Researcher: The target is a Burkholderia toxin: MPAKVRVVRLTPLAETDLEEIWLYTFETWSIEQAERYVGELTAAFERLARGEWVGRPSRARDGYLRCLVGSHVVFFRETAHTLDVIRVLHQRMDVDRYL

The starting nanobody is: EVQLVESGGGVVQPGGSLRLSCAASGFTSNFRLMYWYRQAAGIERELIASIYGDGNKRYVDSVKGRFTISRDNSENTMYLQMNSLRAEDTGLYYCASVQWDRDRGGRLKIYWGQGTLVTVSS

The predicted pose of the binder on its target:
Amino acid sequence: MPAKVRVVRLTPLAETDLEEIWLYTFETWSIEQAERYVGELTAAFERLARGEWVGRPSRARDGYLRCLVGSHVVFFRETAHTLDVIRVLHQRMDVDRYL
Amino acid sequence: EVQLVESGGGVVQPGGSLRLSCAASGFTSNFRLMYWYRQAAGIERELIASIYGDGNKRYVDSVKGRFTISRDNSENTMYLQMNSLRAEDTGLYYCASVQWDRDRGGRLKIYWGQGTLVTVSS
């Protein structure tokens, strides 16, 4: 079956999350690693938007879905037309505190 | 085209002050994360201060209490107020920003300014 086509949208907090991940990766390893790792995260958004990957319900909040990508969990919602990325948090973060 | 242009560098005596500016243009949205790096001769660039979209600021220990980062969103300009300058603050100061570019497939990219020279000498 063809995947559903949703447009990826990021909340301001999710954009900040990605910027912090990029900077941390850049400072810790390299610009190339930052581009690669953040690229893996954004590619996951597109796979989710196409329905190639399916998130699991998040216990932190009703209506949110989650997907583990690398060392981070993508928290998102779906509408008929959009995939809304709410947060991208390190897998060891206390999600109740940050959601 | 995204551009960052630093200004305000110069020669100053120890104990003196300078205010650096970083003017930004070509962005489709407000800055979210901006920061200052500095590079002394023969040394790798080091991050010295950051300002986030929510206004939070971070500094490395060597400048804490002496430098203040700030931002004027109405002019798309970031500043670094440098007080109590020391010889070891001499270097080339760069502003930088990481931006989400939805039009290019949702890629984050770091943009650098050209740098402005600060010389602290007696």

Where does it sit?

Modeller: On a mostly helical surface, where the target's acidic Glu15, Glu19 and Glu20 lie beside hydrophobic Leu18, Trp22, Leu23 and Phe26, and a strand adds Val8 and Leu10. All structures and outcomes here are computed, not measured. Numbering is sequential along each chain, without an antibody scheme.

Researcher: What do the nanobody's CDR3 mutations p.Gln99Met and p.Ile110Pro do?

Modeller: Predicted binding is essentially unchanged, so the starting design remains the parent, the design we build on. Position 99 makes no lasting contact either way. Proline gives up Ile110's packing against target Trp22 and only grazes target Glu35, suggesting that packing is dispensable here.

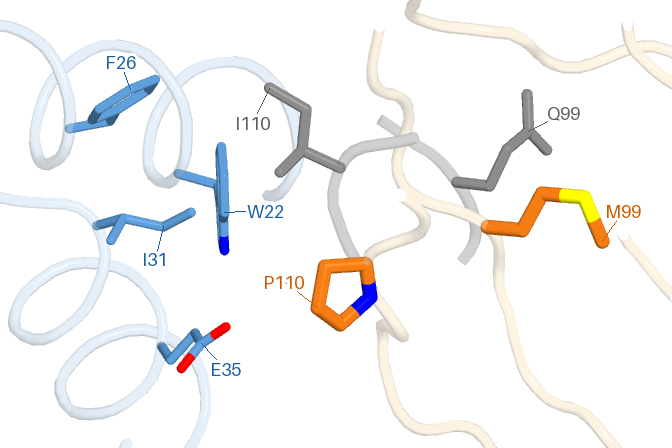
Mutations p.Ile110Pro and p.Gln99Met near target Trp22 and Glu35, with old side chains gray, new ones orange and target residues blue. In every panel, a dashed line is a polar contact in that particular model; a bond that most other predictions lack is treated as absent in the text.

Researcher: And p.Tyr52Thr in CDR2, with p.Arg102Tyr and p.Gly106Leu in CDR3?

Modeller: Predicted binding is improved, and this candidate becomes the parent. Gly106 only brushes target Thr42, whereas leucine rests against target Val8, Leu10, Thr42 and Phe45, with a backbone hydrogen bond to Glu46. Position 52 moves from target Glu20 to Glu19, and binder positions 32 and 102 lose salt bridges to target Glu15. Covering the hydrophobic patch plausibly outweighs those losses, though no mutation is isolated.

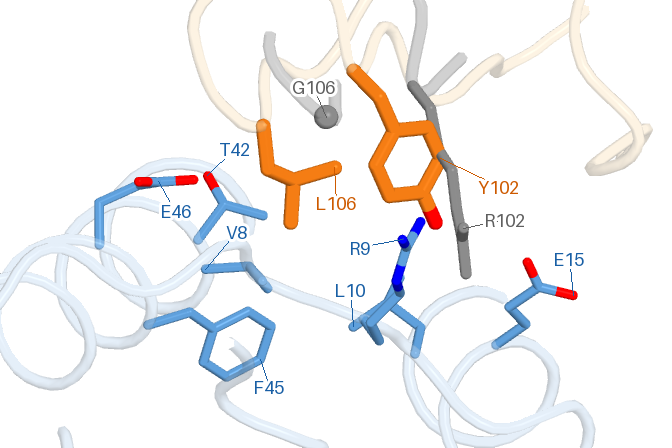
Mutations p.Gly106Leu and p.Arg102Tyr with target Val8, Leu10, Glu15 and Phe45.

Researcher: What about p.Asn56Ser and p.Arg58Ala in CDR2?

Modeller: The modelled interaction gets weaker. Alanine cannot keep Arg58's salt bridges to target Glu20 and Glu27. Position 56 has no stable contact before or after, so the lost charge is the likelier cause.

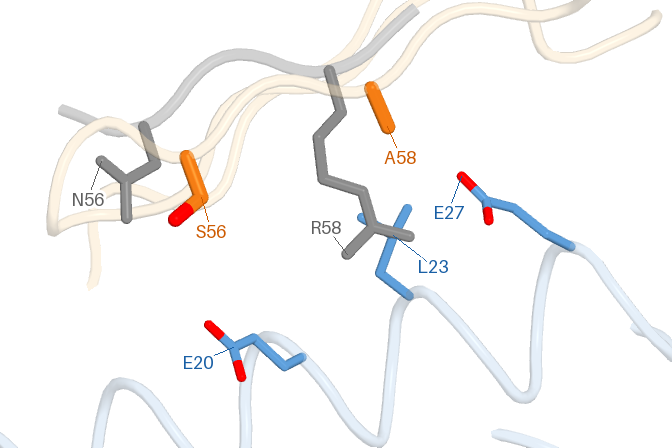
Mutations p.Arg58Ala and p.Asn56Ser with target Glu20 and Glu27.

Researcher: Suppose p.Arg58Ala comes with p.Gly53Gln, also in CDR2?

Modeller: Predicted binding is reduced. The same salt bridges go, along with Gly53's backbone hydrogen bond to target Glu19. Glutamine finds no steady partner, and the nanobody shifts on the target.

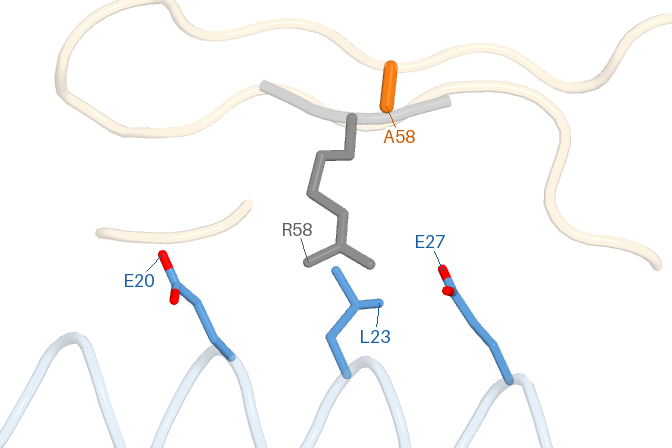
Mutation p.Arg58Ala beside target Glu20, Leu23 and Glu27.

Researcher: How do p.Asp54Ser and p.Asn56Ser fare in that loop?

Modeller: They are predicted to diminish binding. Asp54's hydrogen bond to target Thr16 disappears, perhaps because serine is shorter. Ser56 gains one to target Glu20, apparently without compensating.

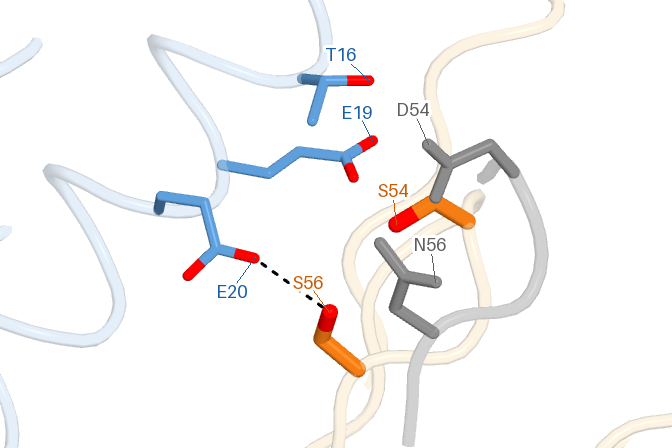
Mutations p.Asp54Ser and p.Asn56Ser near target Thr16, Glu19 and Glu20.

Researcher: What of p.Tyr35Phe in CDR1 with p.Val98Phe in CDR3?

Modeller: The modelled interaction gets stronger, and both carry forward. Without its hydroxyl, ring 35 moves from target Phe26 to Trp22 and Leu23. The larger Phe98 keeps valine's contact with target Trp22 and adds Glu19 and Leu23. Both rings seem suited to this hydrophobic stretch, although binder Arg32 also gains salt bridges to target Glu15 and Glu19.

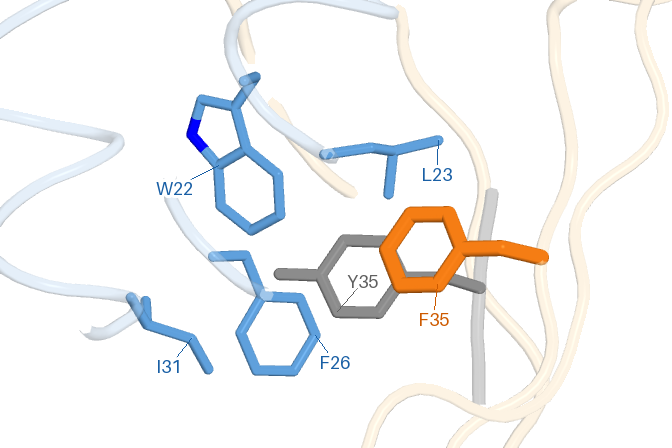
Mutation p.Tyr35Phe with target Trp22, Leu23 and Phe26.

Researcher: And p.Arg32Asn in CDR1 with p.Tyr102Val?

Modeller: Predicted binding is much weaker. Asn32 replaces those salt bridges with hydrogen bonds, probably a poorer match for acidic partners. Val102 also loses tyrosine's packing against target Leu10 and its hydrogen bond to Glu15.

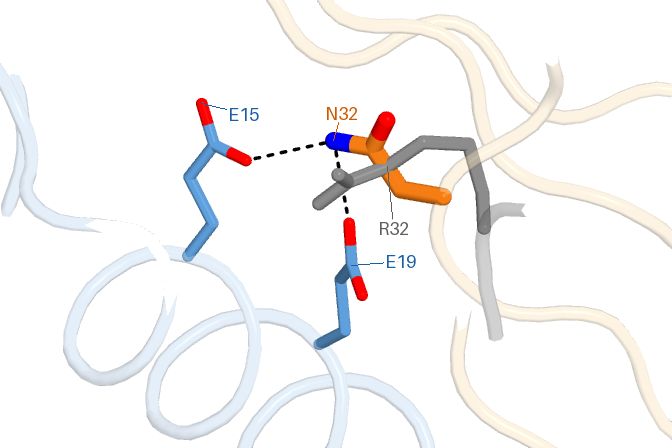
Mutation p.Arg32Asn beside target Glu15 and Glu19.

Researcher: What happens with p.Leu33Tyr in CDR1 and p.Leu108Ile in CDR3?

Modeller: Predicted binding is reduced. Tyr33 adds target Thr16 and Glu20 to leucine's contacts, but position 108 trades target Val38 for Glu19, and binder Leu106 loses target Leu10 and its bond to Glu46. Broader contact in one place may cost fit elsewhere.

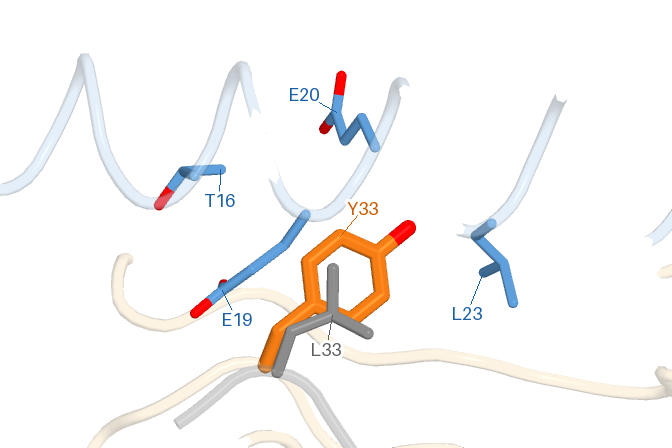
Mutation p.Leu33Tyr with target Thr16, Glu19, Glu20 and Leu23.

Researcher: How about p.Lys57Thr in CDR2 with p.Leu106Val?

Modeller: This pair is predicted to boost binding, giving a new parent. The smaller Val106 exchanges target Phe45 for Val8 while keeping Leu10, Thr42 and the backbone bond to Glu46. Binder Arg32 also settles against target Glu19. Position 57 has no steady contact either way, and these modest changes do not clearly explain the gain.

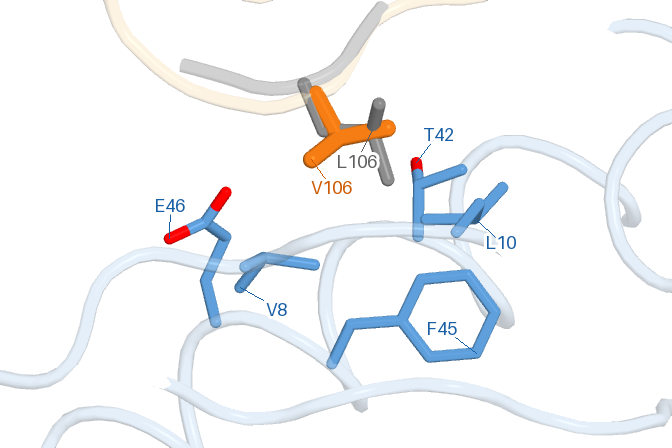
Mutation p.Leu106Val among target Val8, Leu10, Thr42 and Phe45.

Researcher: What do p.Trp100Tyr and p.Ile110Met do in CDR3?

Modeller: The modelled interaction gets far weaker. Trp100 lies against target Leu10, Glu15 and Leu18 and hydrogen-bonds to Glu19. Tyrosine keeps only the first two, suggesting the larger ring matters. Met110 merely skims target Trp22, and the nanobody repositions.

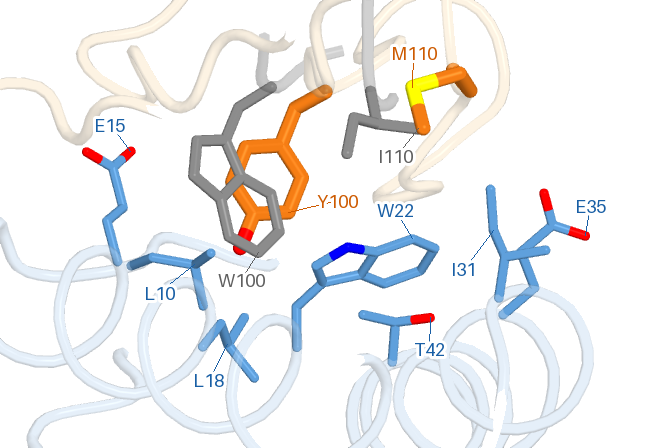
Mutations p.Trp100Tyr and p.Ile110Met with target Leu10, Leu18 and Trp22.

Researcher: And p.Phe98Trp with p.Leu108Asp?

Modeller: Predicted binding is sharply reduced. Trp98 additionally reaches target Leu18 and Val38, but Asp108 loses leucine's packing against target Glu19, Trp22 and Val38, and the binder shifts. A carboxylate probably suits this hydrophobic, acid-flanked spot poorly.

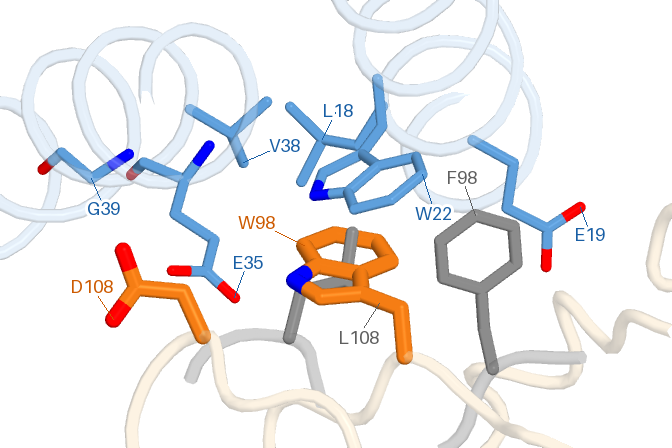
Mutations p.Phe98Trp and p.Leu108Asp near target Glu19, Trp22 and Val38.

Researcher: What about p.Thr52Asn and p.Tyr102Phe?

Modeller: Predicted binding is about the same, so the parent stays. Asn52 turns threonine's glancing contacts into packing against target Thr16 and a hydrogen bond to Glu20. Phe102, lacking the hydroxyl, swaps a hydrogen bond to target Glu15 for contact with Leu10. These changes may balance.

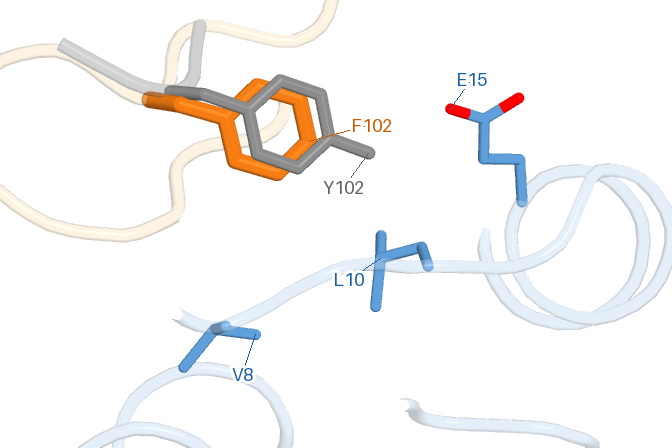
Mutation p.Tyr102Phe beside target Val8, Leu10 and Glu15.

Researcher: Suppose p.Trp100Tyr is paired with p.Tyr102Arg?

Modeller: Predicted binding is far weaker. Tyr100 loses target Glu15, Leu18 and Glu19, while Arg102, despite its charge, fails to keep tyrosine's contact with target Glu15. Both Tyr100 candidates shift the binder, which points to tryptophan as an anchor, though neither isolates it.

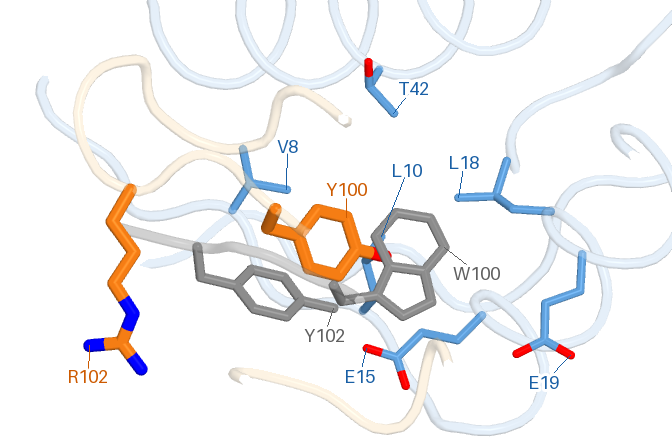
Mutations p.Trp100Tyr and p.Tyr102Arg with target Leu10, Glu15 and Leu18.

Researcher: How do p.Phe35Tyr and p.Ile110Leu fare?

Modeller: They are predicted to diminish binding greatly. Tyr35 keeps target Leu23 but loses Trp22, which Leu110 still touches as isoleucine does. Binder Arg32 also loses packing. Since position 110 tolerates proline in the starting design, the restored hydroxyl is the likelier cause.

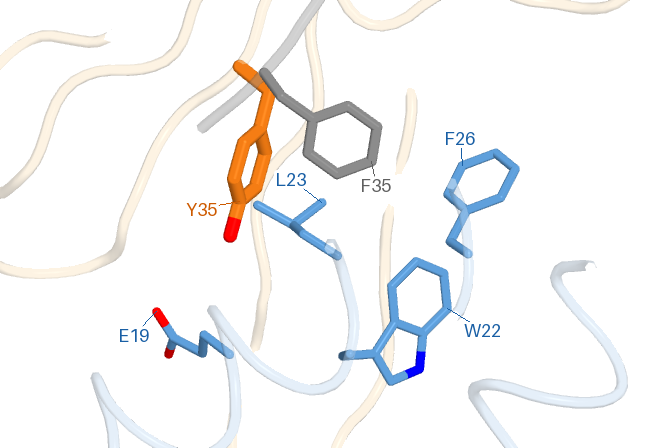
Mutation p.Phe35Tyr near target Trp22 and Leu23.

Researcher: And p.Phe98Val with p.Tyr102Ser?

Modeller: The modelled interaction gets much weaker. Val98 retains target Trp22 but loses Glu19, and Ser102 drops the hydrogen bond to target Glu15. The binder moves and its Arg32 loses a salt bridge, so the rings may help hold that arrangement.

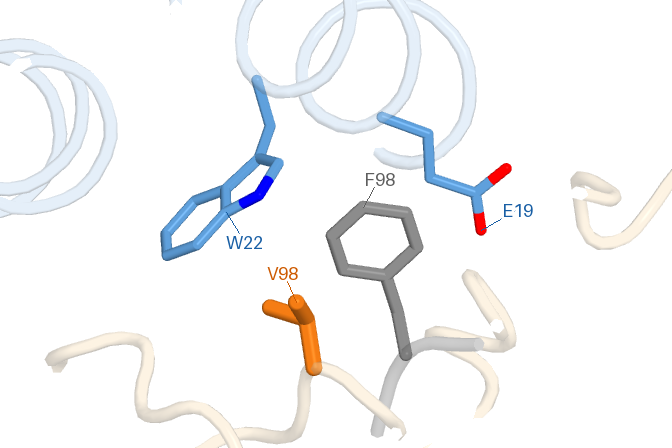
Mutation p.Phe98Val beside target Glu19 and Trp22.

Researcher: What of p.Tyr102Arg with p.Leu108Ile?

Modeller: Predicted binding is greatly reduced. Arg102 replaces the hydrogen bond to target Glu15 with a salt bridge, yet Ile108 loses target Trp22 and only grazes Glu19 and Val38. Isoleucine branches nearer the backbone than leucine, which may spoil the fit.

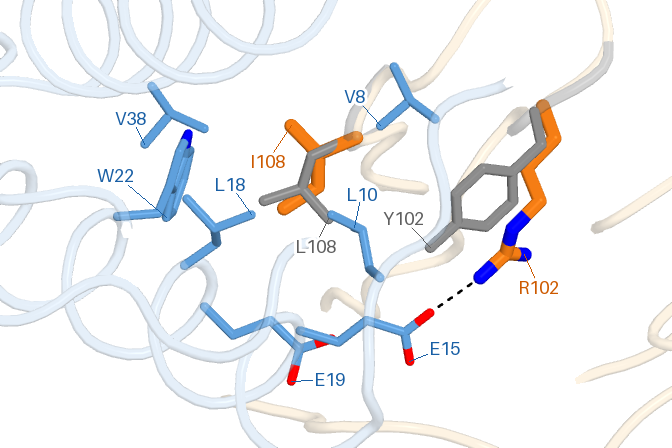
Mutations p.Leu108Ile and p.Tyr102Arg with target Glu15, Trp22 and Val38.

Researcher: And p.Leu33Gln with p.Tyr102Lys?

Modeller: Predicted binding is weaker. Leu33 lies against target Glu19, Glu20 and Leu23, with a backbone bond to Glu19, whereas glutamine offers only a hydrogen bond to Glu20. Lys102 forms a salt bridge with target Glu15, apparently too little to offset the lost packing.

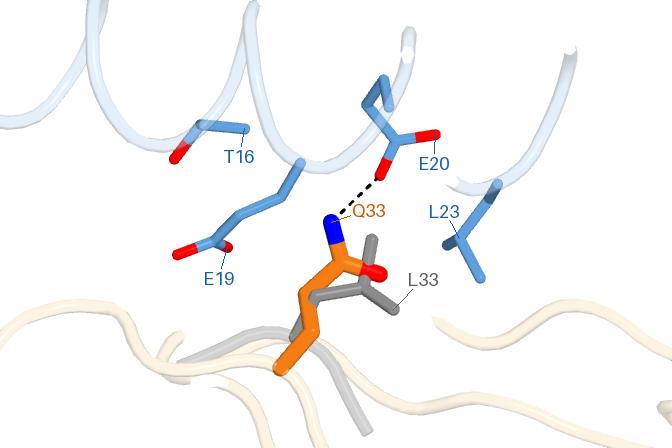
Mutation p.Leu33Gln near target Glu19, Glu20 and Leu23.

Researcher: Which design is best overall?

Modeller: The one carrying p.Tyr35Phe, p.Tyr52Thr, p.Lys57Thr, p.Val98Phe, p.Arg102Tyr and p.Gly106Val. Its predicted binding is far stronger than the starting design's, and its interface is modelled with confidence.

Its sequence is: EVQLVESGGGVVQPGGSLRLSCAASGFTSNFRLMFWYRQAAGIERELIASITGDGNTRYVDSVKGRFTISRDNSENTMYLQMNSLRAEDTGLYYCASFQWDYDRGVRLKIYWGQGTLVTVSS

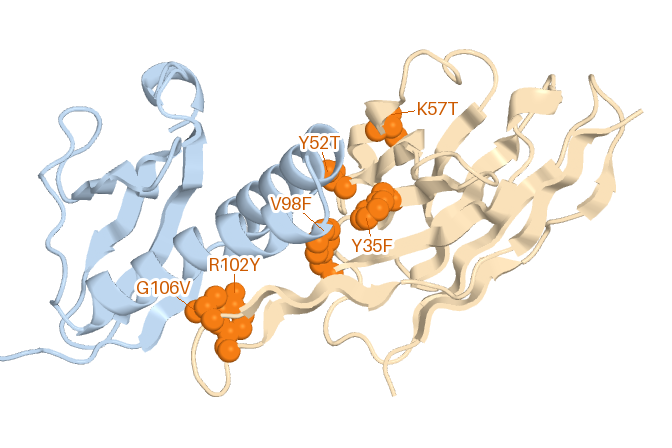
The final complex, with the target pale blue, the binder pale orange and side chains that differ from the start as orange spheres.

Researcher: So what does this target want from a binder?

Modeller: The predictions favor hydrophobic coverage with well-placed positive charge, though grouped mutations leave individual roles inferred. Binder Phe35, Phe98 and Leu108 surround target Trp22, Leu33 covers target Leu23, and framework Arg45 and Trp112 meet target Phe26. Binder Trp100 spans target Leu10 and Leu18, an aliphatic residue at 106 covers the strand, and tyrosine or phenylalanine suits 102. Facing the target's glutamates, arginines at binder positions 32 and 58 are favored.

The predictions argue against removing those charges, shrinking the rings at 98 or 100, adding polarity at 33, 35 or 108, or changing the branching at 108. Nor do they favor gaining a salt bridge at 102 while giving up packing elsewhere.